Side-chain replacements in a minibinder against a Sphingomonas methyltransferase

The site posed a problem of mixed chemistry: its helices and loops placed acidic side chains beside small nonpolar patches. A binder had to cover those patches without stranding charged groups away from water. The target was the methylated-DNA--[protein]-cysteine S-methyltransferase of an unclassified Sphingomonas, possibly one domain of it. All structures and binding effects came from computation rather than measurement.

Target sequence: MYARDWGVVTTPIGSIRIEGDDRTIHRINVLREREESRRPDRPAVLAAAEQLESWFEGELKAFDLALNPPGTPRGLVLRDGLIAVGYGETISYGGLSERLGSSARAIGQLCARNLFPIVVPCHRVLGTGNIGHYSAGDGVSTKQWLLDHERRHGGKA

Starting binder sequence: MPPRVKTGSMKYPNGSEAQYLVTDNSIQIFIRLRVNGEQRARVFIMINKKTGEARISIPADKPLTKEDLEEAKRIISDALKAAEELEKSQ

The two are predicted to dock like this:
Amino acid sequence: MYARDWGVVTTPIGSIRIEGDDRTIHRINVLREREESRRPDRPAVLAAAEQLESWFEGELKAFDLALNPPGTPRGLVLRDGLIAVGYGETISYGGLSERLGSSARAIGQLCARNLFPIVVPCHRVLGTGNIGHYSAGDGVSTKQWLLDHERRHGGKA
Amino acid sequence: MPPRVKTGSMKYPNGSEAQYLVTDNSIQIFIRLRVNGEQRARVFIMINKKTGEARISIPADKPLTKEDLEEAKRIISDALKAAEELEKSQ
């Protein structure tokens, strides 16, 4: 059994809890309530904490983290396709589904079940003519903050 | 299938510590800098292996002294060498 670890990072959108083991990240949660910050010890979890801090500072534009895989090969293909939507870019649920040979319903479920908000960038997937749904943090207001953040820091590669 | 990562660590006589994480895409180094028994700073280094871009962050609660910067230089230099050796070892 791998040694478990966790960390809590303070960010402009609240506390973010990171859970993992020696090798991979298991879950990232944008918390509704504040928790005391905690620096993790295990290197995979520490990498997530440091990269999230750097992302919120506007310095990091792409993550390099070891995430637990989804339970199916198809889930991995869809998640990789979502990750490929770059910093400061957006796409509709329909547009992403066309790109990946999927359906808007499946993309919606991918986003709703996303265990790694921000790192797997479901905030970049929008409804047609609207912001769409978001399940992390304070919902749509958190999604809007993330999009505004990327707009403010984008364009400077 | 779990992602492939290489890790390592080093503890220094002054209590400073370094941890290394090497992936297919990056070299990452995490340092807890201690000088005279006191933690003075953290250092995070991330090197993109494809582009060669390196980012170094040194957050500290108080301004770093000349002694802090000299010690940071020594440990960062050693940590970069150790991370390169870790990358080659497997």
């Amino acid at each position: 059994m791998y040694a478990r670890d966790w960390g809590v990072v303070t960010t402009p959108i609240g506390s973010i809890r990171i859970e993992g083991d020696d090798r991979t990240i298991h879950r990232i949660n944008v918390l509704r309530e504040r928790e005391e910050s905690r620096r993790p010890d295990r290197p995979a979890v520490l990498a997530a904490a440091e990269q999230l801090e750097s992302w919120f500072e506007g310095e990091l534009k792409a993550f390099d983290l070891a995430l637990n895989p989804p339970g199916t090969p198809r889930g991995l293909v869809l998640r990789d396709g979502l990750i490929a939507v770059g910093y400061g870019e957006t796409i509709s649920y329909g547009g992403l589904s066309e790109r990946l040979g999927s359906s808007a319903r499946a993309i919606g479920q991918l986003c709703a079940r996303n265990l790694f908000p921000i790192v797997v960038p479901c905030h970049r997937v929008l409804g047609t003519g609207n912001i769409g749904h978001y399940s992390a943090g304070d919902g749509v207001s958190t999604k809007q903050w993330l999009l505004d953040h990327e707009r403010r820091h984008g364009g400077k590669a | 299938m779990p992602p492939r990562v290489k890790t390592g660590s080093m503890k220094y006589p002054n209590g400073s510590e370094a941890q290394y994480l090497v992936t297919d895409n990056s070299i990452q180094i995490f340092i807890r800098l201690r000088v005279n028994g006191e933690q003075r700073a953290r250092v995070f280094i991330m090197i993109n292996k494809k582009t060669g871009e390196a980012r170094i962050s040194i957050p500290a609660d108080k301004p770093l002294t000349k002694e802090d910067l000299e010690e940071a230089k020594r440990i960062i230099s050693d940590a970069l060498k150790a991370a390169e050796e870790l990358e080659k070892s497997q």

The 90-residue binder faced the target with a sheet and adjoining loops. Each candidate was made from the best design so far, the incumbent, and compared with it. Replacements always refer to binder residues.

The first candidate changed Phe44 to Asn, in strand 4, and ranked far worse. The ring had rested against target Glu50; the amide kept that contact and added a hydrogen bond. Elsewhere, binder Asn25 lost its hydrogen bond to target Asp64, and binder Arg55 stopped packing against target Glu59. A small polar group was probably a poor substitute for the ring's broad surface.

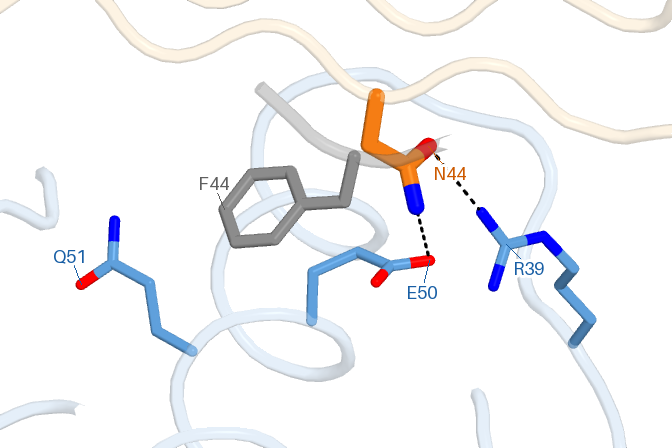
Phe44 to Asn near target Arg39, Glu50 and Gln51, with the old side chain gray, the new one orange and target residues blue. Each close-up shows one of several predicted models, with close polar atoms joined by dashes; the text goes by what most predictions agree on, which may be fewer bonds.

Val5 to Ile, Asn25 to Leu, Phe30 to Gln and Phe44 to Trp together gave much lower predicted affinity. No reliable pose emerged, so the new contacts were unknown. Leucine could not reproduce the side-chain hydrogen bond from Asn25 to target Asp64, and glutamine put a polar group where Phe30, in strand 3, had covered target Leu46, Ala47 and Glu50. Either might have contributed.

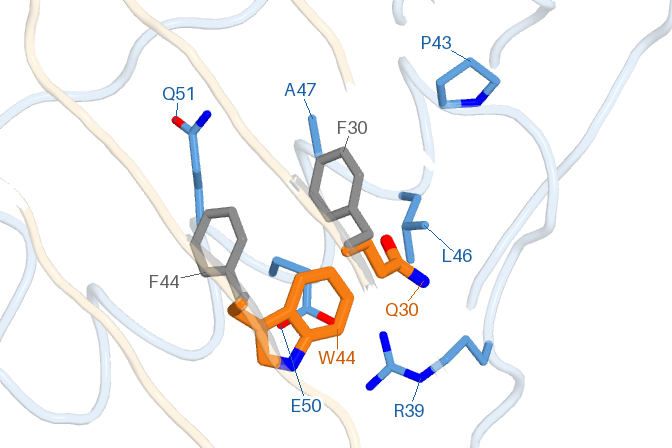
Phe30 to Gln and Phe44 to Trp, overlaid on the incumbent's pose, near target Leu46, Ala47, Glu50 and Gln51.

A candidate combining Pro2 to Thr, Asn25 to Ile, Arg42 to Leu and Phe44 to Leu was far inferior by the score. Its placement on the target was uncertain. Arg42, in strand 4, had formed salt bridges with target Glu50 and Glu53, despite lying near the like charge of target Arg39. Leucine could not supply those bridges, though their loss was only one possible cause.

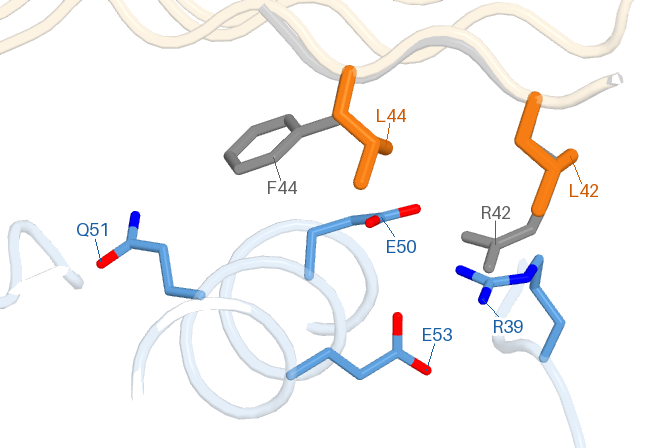
Arg42 to Leu and Phe44 to Leu, overlaid on the incumbent's pose, near target Arg39, Glu50 and Glu53.

With Pro3 to Glu, Leu21 to Phe, Phe30 to Leu and Arg55 to Ile, predicted binding was greatly reduced. The complex could not be modelled with confidence. Pro3 had lain against target Ala66, Leu21 against target Pro43, and Arg55 had paired with target Glu59. Although positions 21 and 30 stayed hydrophobic, their altered shapes may have fitted the target helix less well.

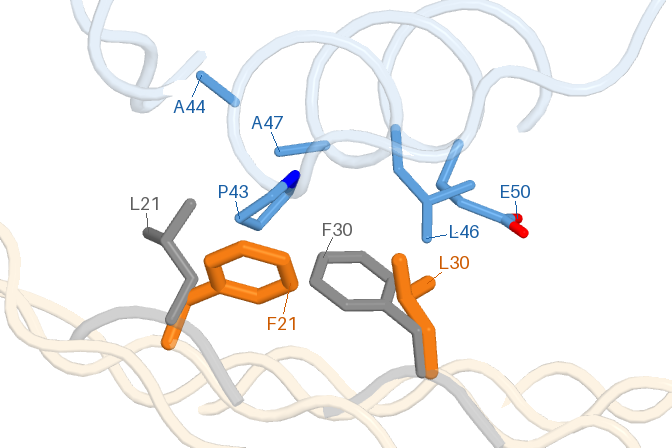
Phe30 to Leu and Leu21 to Phe, overlaid on the incumbent's pose, near target Pro43, Leu46, Ala47 and Glu50.

Next came Gln19 to Asn, Gln28 to Leu, Phe30 to Leu and Arg32 to Ile, which ranked much worse. Again there was no dependable pose. Gln19 and Arg32 had held target Asp41 by a backbone hydrogen bond and a salt bridge, while Gln28 had linked target Gln51 and the Asp64 backbone. Shortening or removing these polar groups plausibly cost several anchors at once.

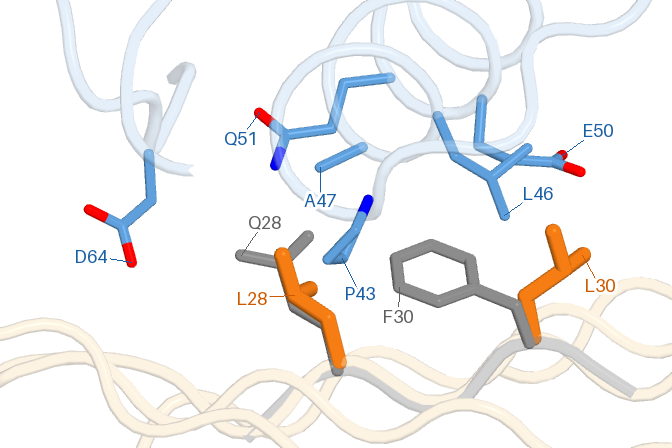
Phe30 to Leu and Gln28 to Leu, overlaid on the incumbent's pose, near target Leu46, Ala47, Gln51 and Asp64.

Pro59 to Arg, in strand 5, improved predicted binding. Proline had made no consistent contact with the target. Arginine formed salt bridges with target Glu50, Glu53 and Glu57 and a hydrogen bond with Ser54. Its long, positively charged side chain apparently suited this acidic helix face, and it engaged the helix without displacing an existing anchor. This candidate became the incumbent.

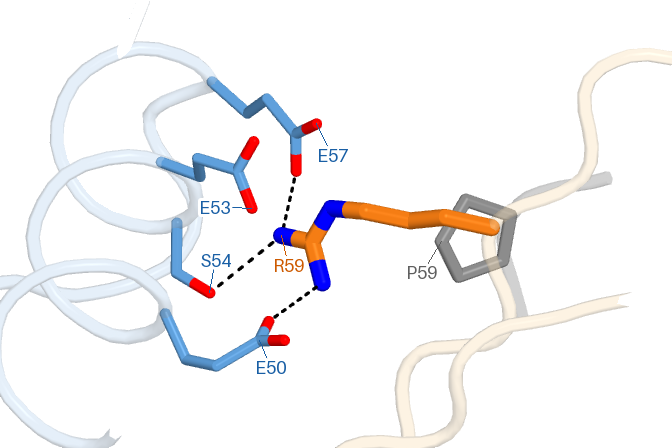
Pro59 to Arg near target Glu50, Glu53, Ser54 and Glu57.

After Met10 to Leu, in strand 1, predicted binding was essentially unchanged. Neither side chain touched the target consistently, so the exchange probably had little to act on. Met10 was retained.

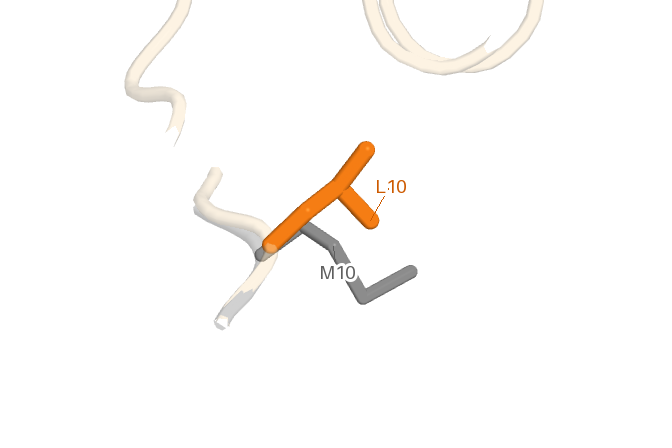
Met10 to Leu, with no target residue near enough to be drawn.

The combination of Met1 to Ile, Gln19 to Glu, Phe30 to Asn and Arg55 to Lys ranked far below the incumbent. Asn30 touched only target Leu46, giving up Ala47 and Glu50. Glu19 also lay against Leu46 but lacked the former hydrogen bond to the target Asp41 backbone. Lys55 kept a hydrogen bond to the target Glu59 backbone without the salt bridge. These losses seemed to outweigh a new contact between binder Leu21 and target Ala44, but none could be blamed alone.

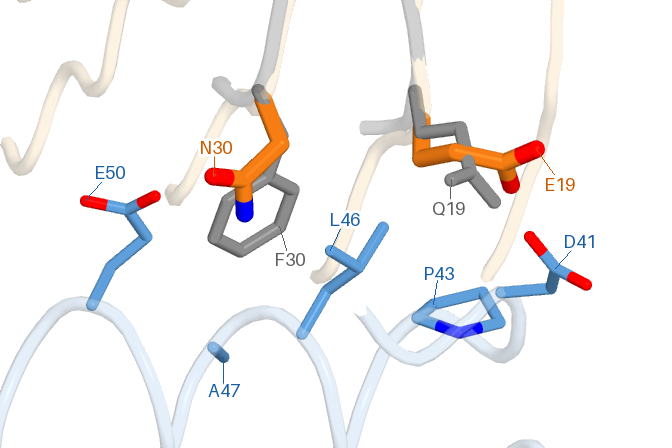
Phe30 to Asn and Gln19 to Glu near target Asp41, Leu46, Ala47 and Glu50.

Ser26 to Thr, in strand 3, ranked about level with the incumbent. Threonine preserved a hydrogen bond to target Asp64 and packed against it, while serine's additional backbone hydrogen bond disappeared. The shared hydroxyl likely explained the tolerance. Serine stayed.

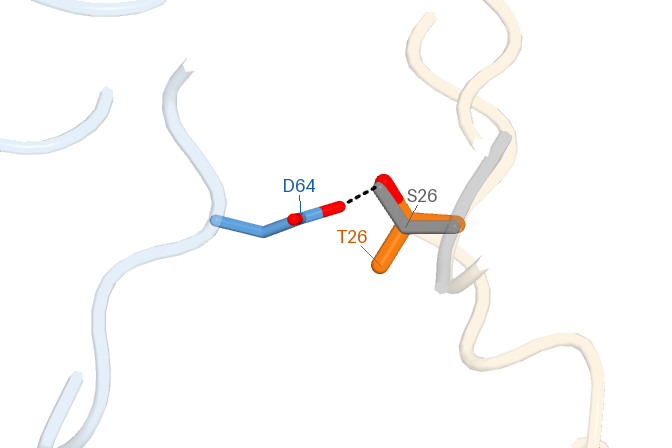
Ser26 to Thr beside target Asp64.

Predicted affinity was lower for Phe30 to Tyr. The ring still covered target Leu46, Ala47 and Glu50, and tyrosine added a hydrogen bond to target Gln51. However, binder Phe44 shifted from target Glu50 toward Ser54, and binder Met46 lost contact with Gln51, while binder Gln19 picked up target Leu46. Accommodating the hydroxyl appeared to disturb neighboring packing by more than the new bond repaid.

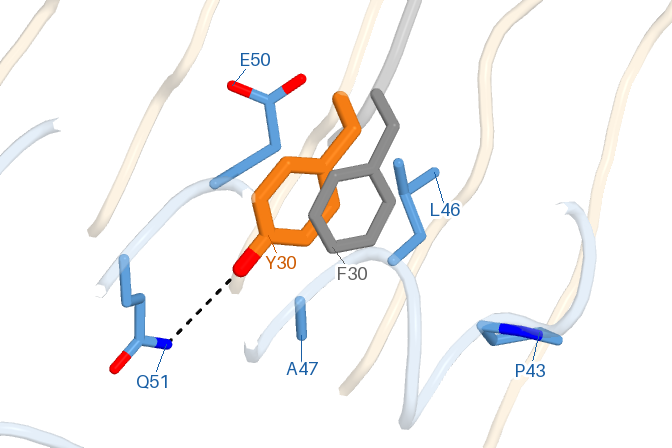
Phe30 to Tyr near target Leu46, Ala47, Glu50 and Gln51.

Pro3 to Tyr, Val5 to Trp, Arg32 to Lys and Phe44 to Lys made a candidate that was much inferior by the score. Tyr3 abandoned target Thr24 and Ala66, although Trp5 reached Ala66, and Lys32 lost the bonds to target Pro40 and Asp41. Lys44 formed salt bridges with target Glu50 and Glu53, but binder Arg59 lost its bridge to Glu50. The added cation may have competed for carboxylates already engaged, though its effect was not isolated.

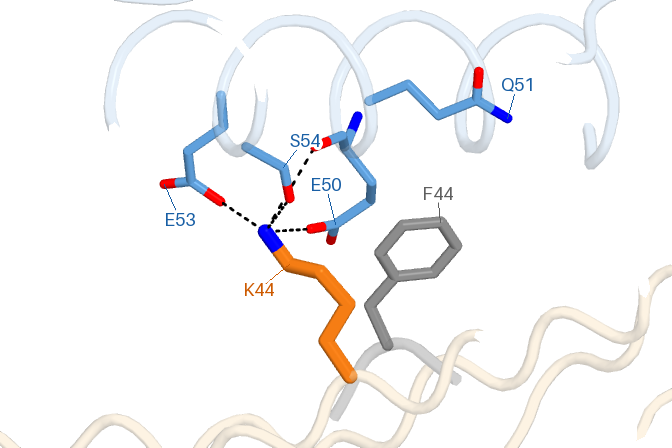
Phe44 to Lys near target Glu50, Gln51, Glu53 and Ser54.

Predicted binding was sharply reduced by Pro3 to Phe, Leu21 to Ser, Met46 to Asn and Arg59 to His. No trustworthy pose was obtained. Smaller polar groups replaced the side chains that had covered target Pro43 and Gln51, and histidine, shorter and mostly neutral, was unlikely to match arginine's salt bridges.

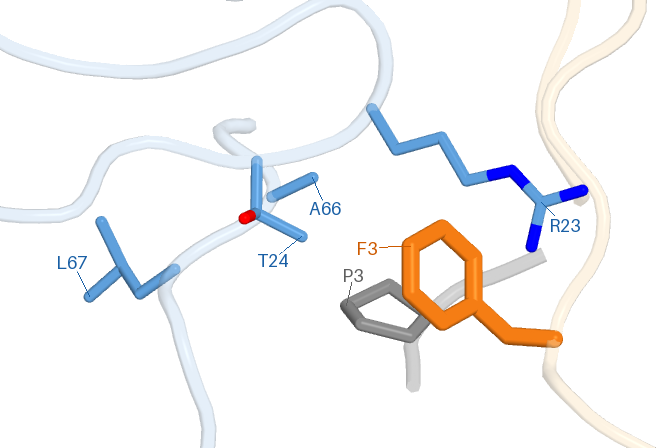
Pro3 to Phe, overlaid on the incumbent's pose, near target Arg23, Thr24, Ala66 and Leu67.

The candidate carrying Gln28 to Asn, Phe30 to Ile, Arg42 to Leu and Arg55 to Lys had far lower predicted affinity. Its binding geometry was unresolved. Removing the ring at position 30 and the charge at position 42 eliminated two partners of target Glu50, and Asn28 may have been too short to span target Gln51 and Asp64.

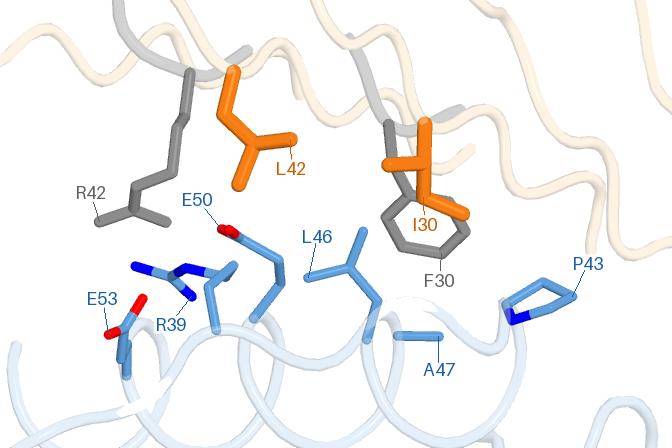
Phe30 to Ile and Arg42 to Leu near target Arg39, Leu46, Ala47, Glu50 and Glu53.

Asn48 to Ser, Arg55 to Leu, Leu64 to Ile and Glu84 to Lys together proved superior by the score. In strand 5, position 55 exchanged its salt bridge and hydrogen bond with target Glu59 for packing against target Leu60, and binder Gln19 gained contact with target Pro43. The other replaced positions had no persistent target contact before or after. Pairing two leucines was a plausible benefit, since exposed salt bridges often contribute little, but no candidate tested it alone. All four replacements entered the new incumbent.

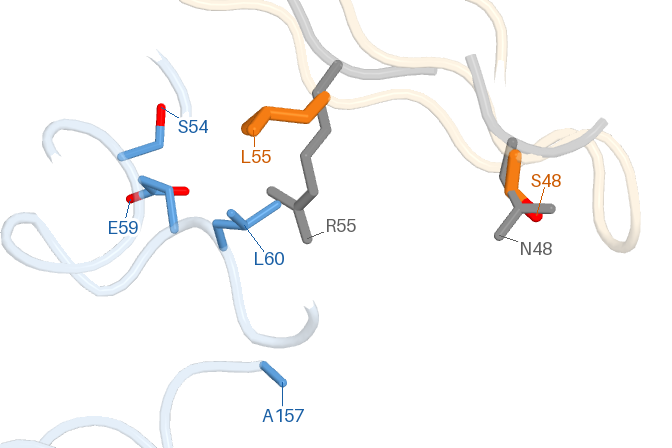
Arg55 to Leu and Asn48 to Ser near target Ser54, Glu59, Leu60 and Ala157.

Thr7 to Val, in strand 1, left predicted affinity about the same. The similarly sized valine kept contact with target Pro43 and added target Arg23. Binder Val5 and Leu21 gained packing on target Arg23 and Ala44, respectively, while binder Gln19 lost Pro43. These peripheral changes brought no evident net benefit, and Thr7 remained.

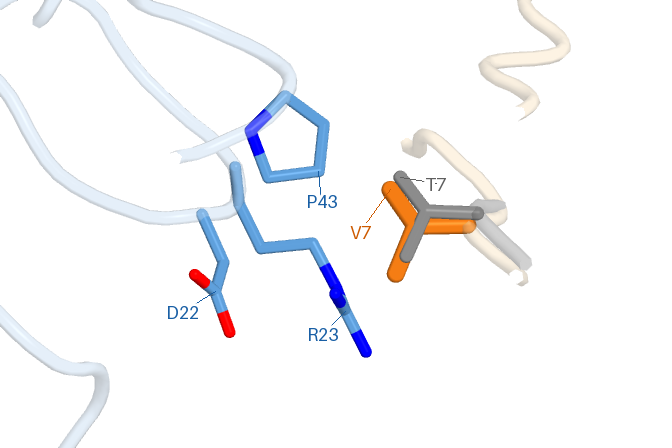
Thr7 to Val near target Asp22, Arg23 and Pro43.

Leu21 to Phe, Phe30 to Leu, Phe44 to Gln and Leu55 to Ile ranked far worse as a set. The model could not place this binder reliably. Both rings flanking target Glu50 were gone, and the side chains that had met target Pro43 and Leu60 were reshaped, so the cause could not be narrowed down.

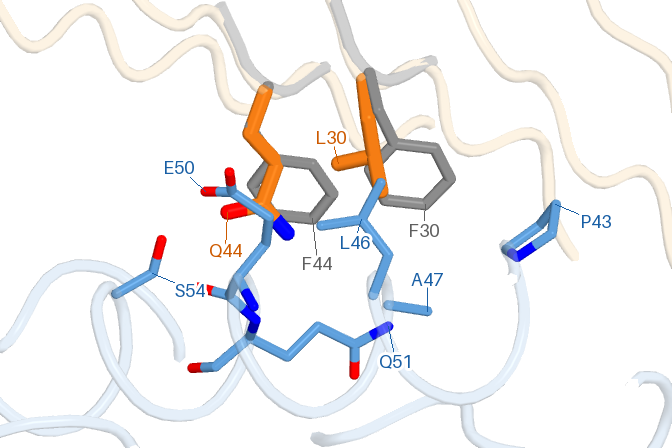
Phe30 to Leu and Phe44 to Gln, overlaid on the incumbent's pose, near target Leu46, Ala47, Glu50 and Gln51.

The best design overall carried Asn48 to Ser, Arg55 to Leu, Pro59 to Arg, Leu64 to Ile and Glu84 to Lys. It ranked far better than the start, and its interface was predicted with confidence.

Final binder sequence: MPPRVKTGSMKYPNGSEAQYLVTDNSIQIFIRLRVNGEQRARVFIMISKKTGEALISIRADKPITKEDLEEAKRIISDALKAAKELEKSQ

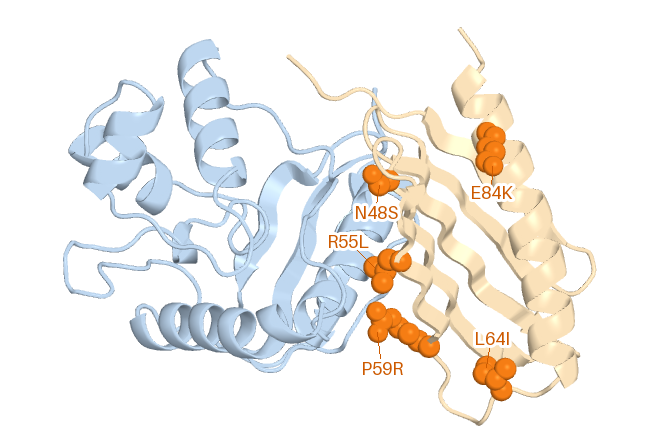
The final complex, with the target pale blue, the binder pale orange and side chains differing from the start as orange spheres.

The predictions favored a phenylalanine core bordered by positive charge. Binder Phe30 and Phe44 covered the target helix from Leu46 to Gln51, and binder Arg59 engaged target Glu50, Glu53 and Glu57. Single replacements supported these three choices. Less directly supported were binder Arg42 at the same acidic face, and nonpolar Leu21, Met46 and Leu55 against target Pro43, Gln51 and Leu60, respectively. The favored design also kept hydrogen-bonding side chains: binder Thr23, Asn25, Ser26 and Gln28 around target Asp64, and binder Gln19 at the target Asp41 backbone. Binder positions 7, 10 and 26 tolerated conservative replacements. The predictions argued against changing several established contacts at once, and against trading the fit of either phenylalanine for an extra hydrogen bond.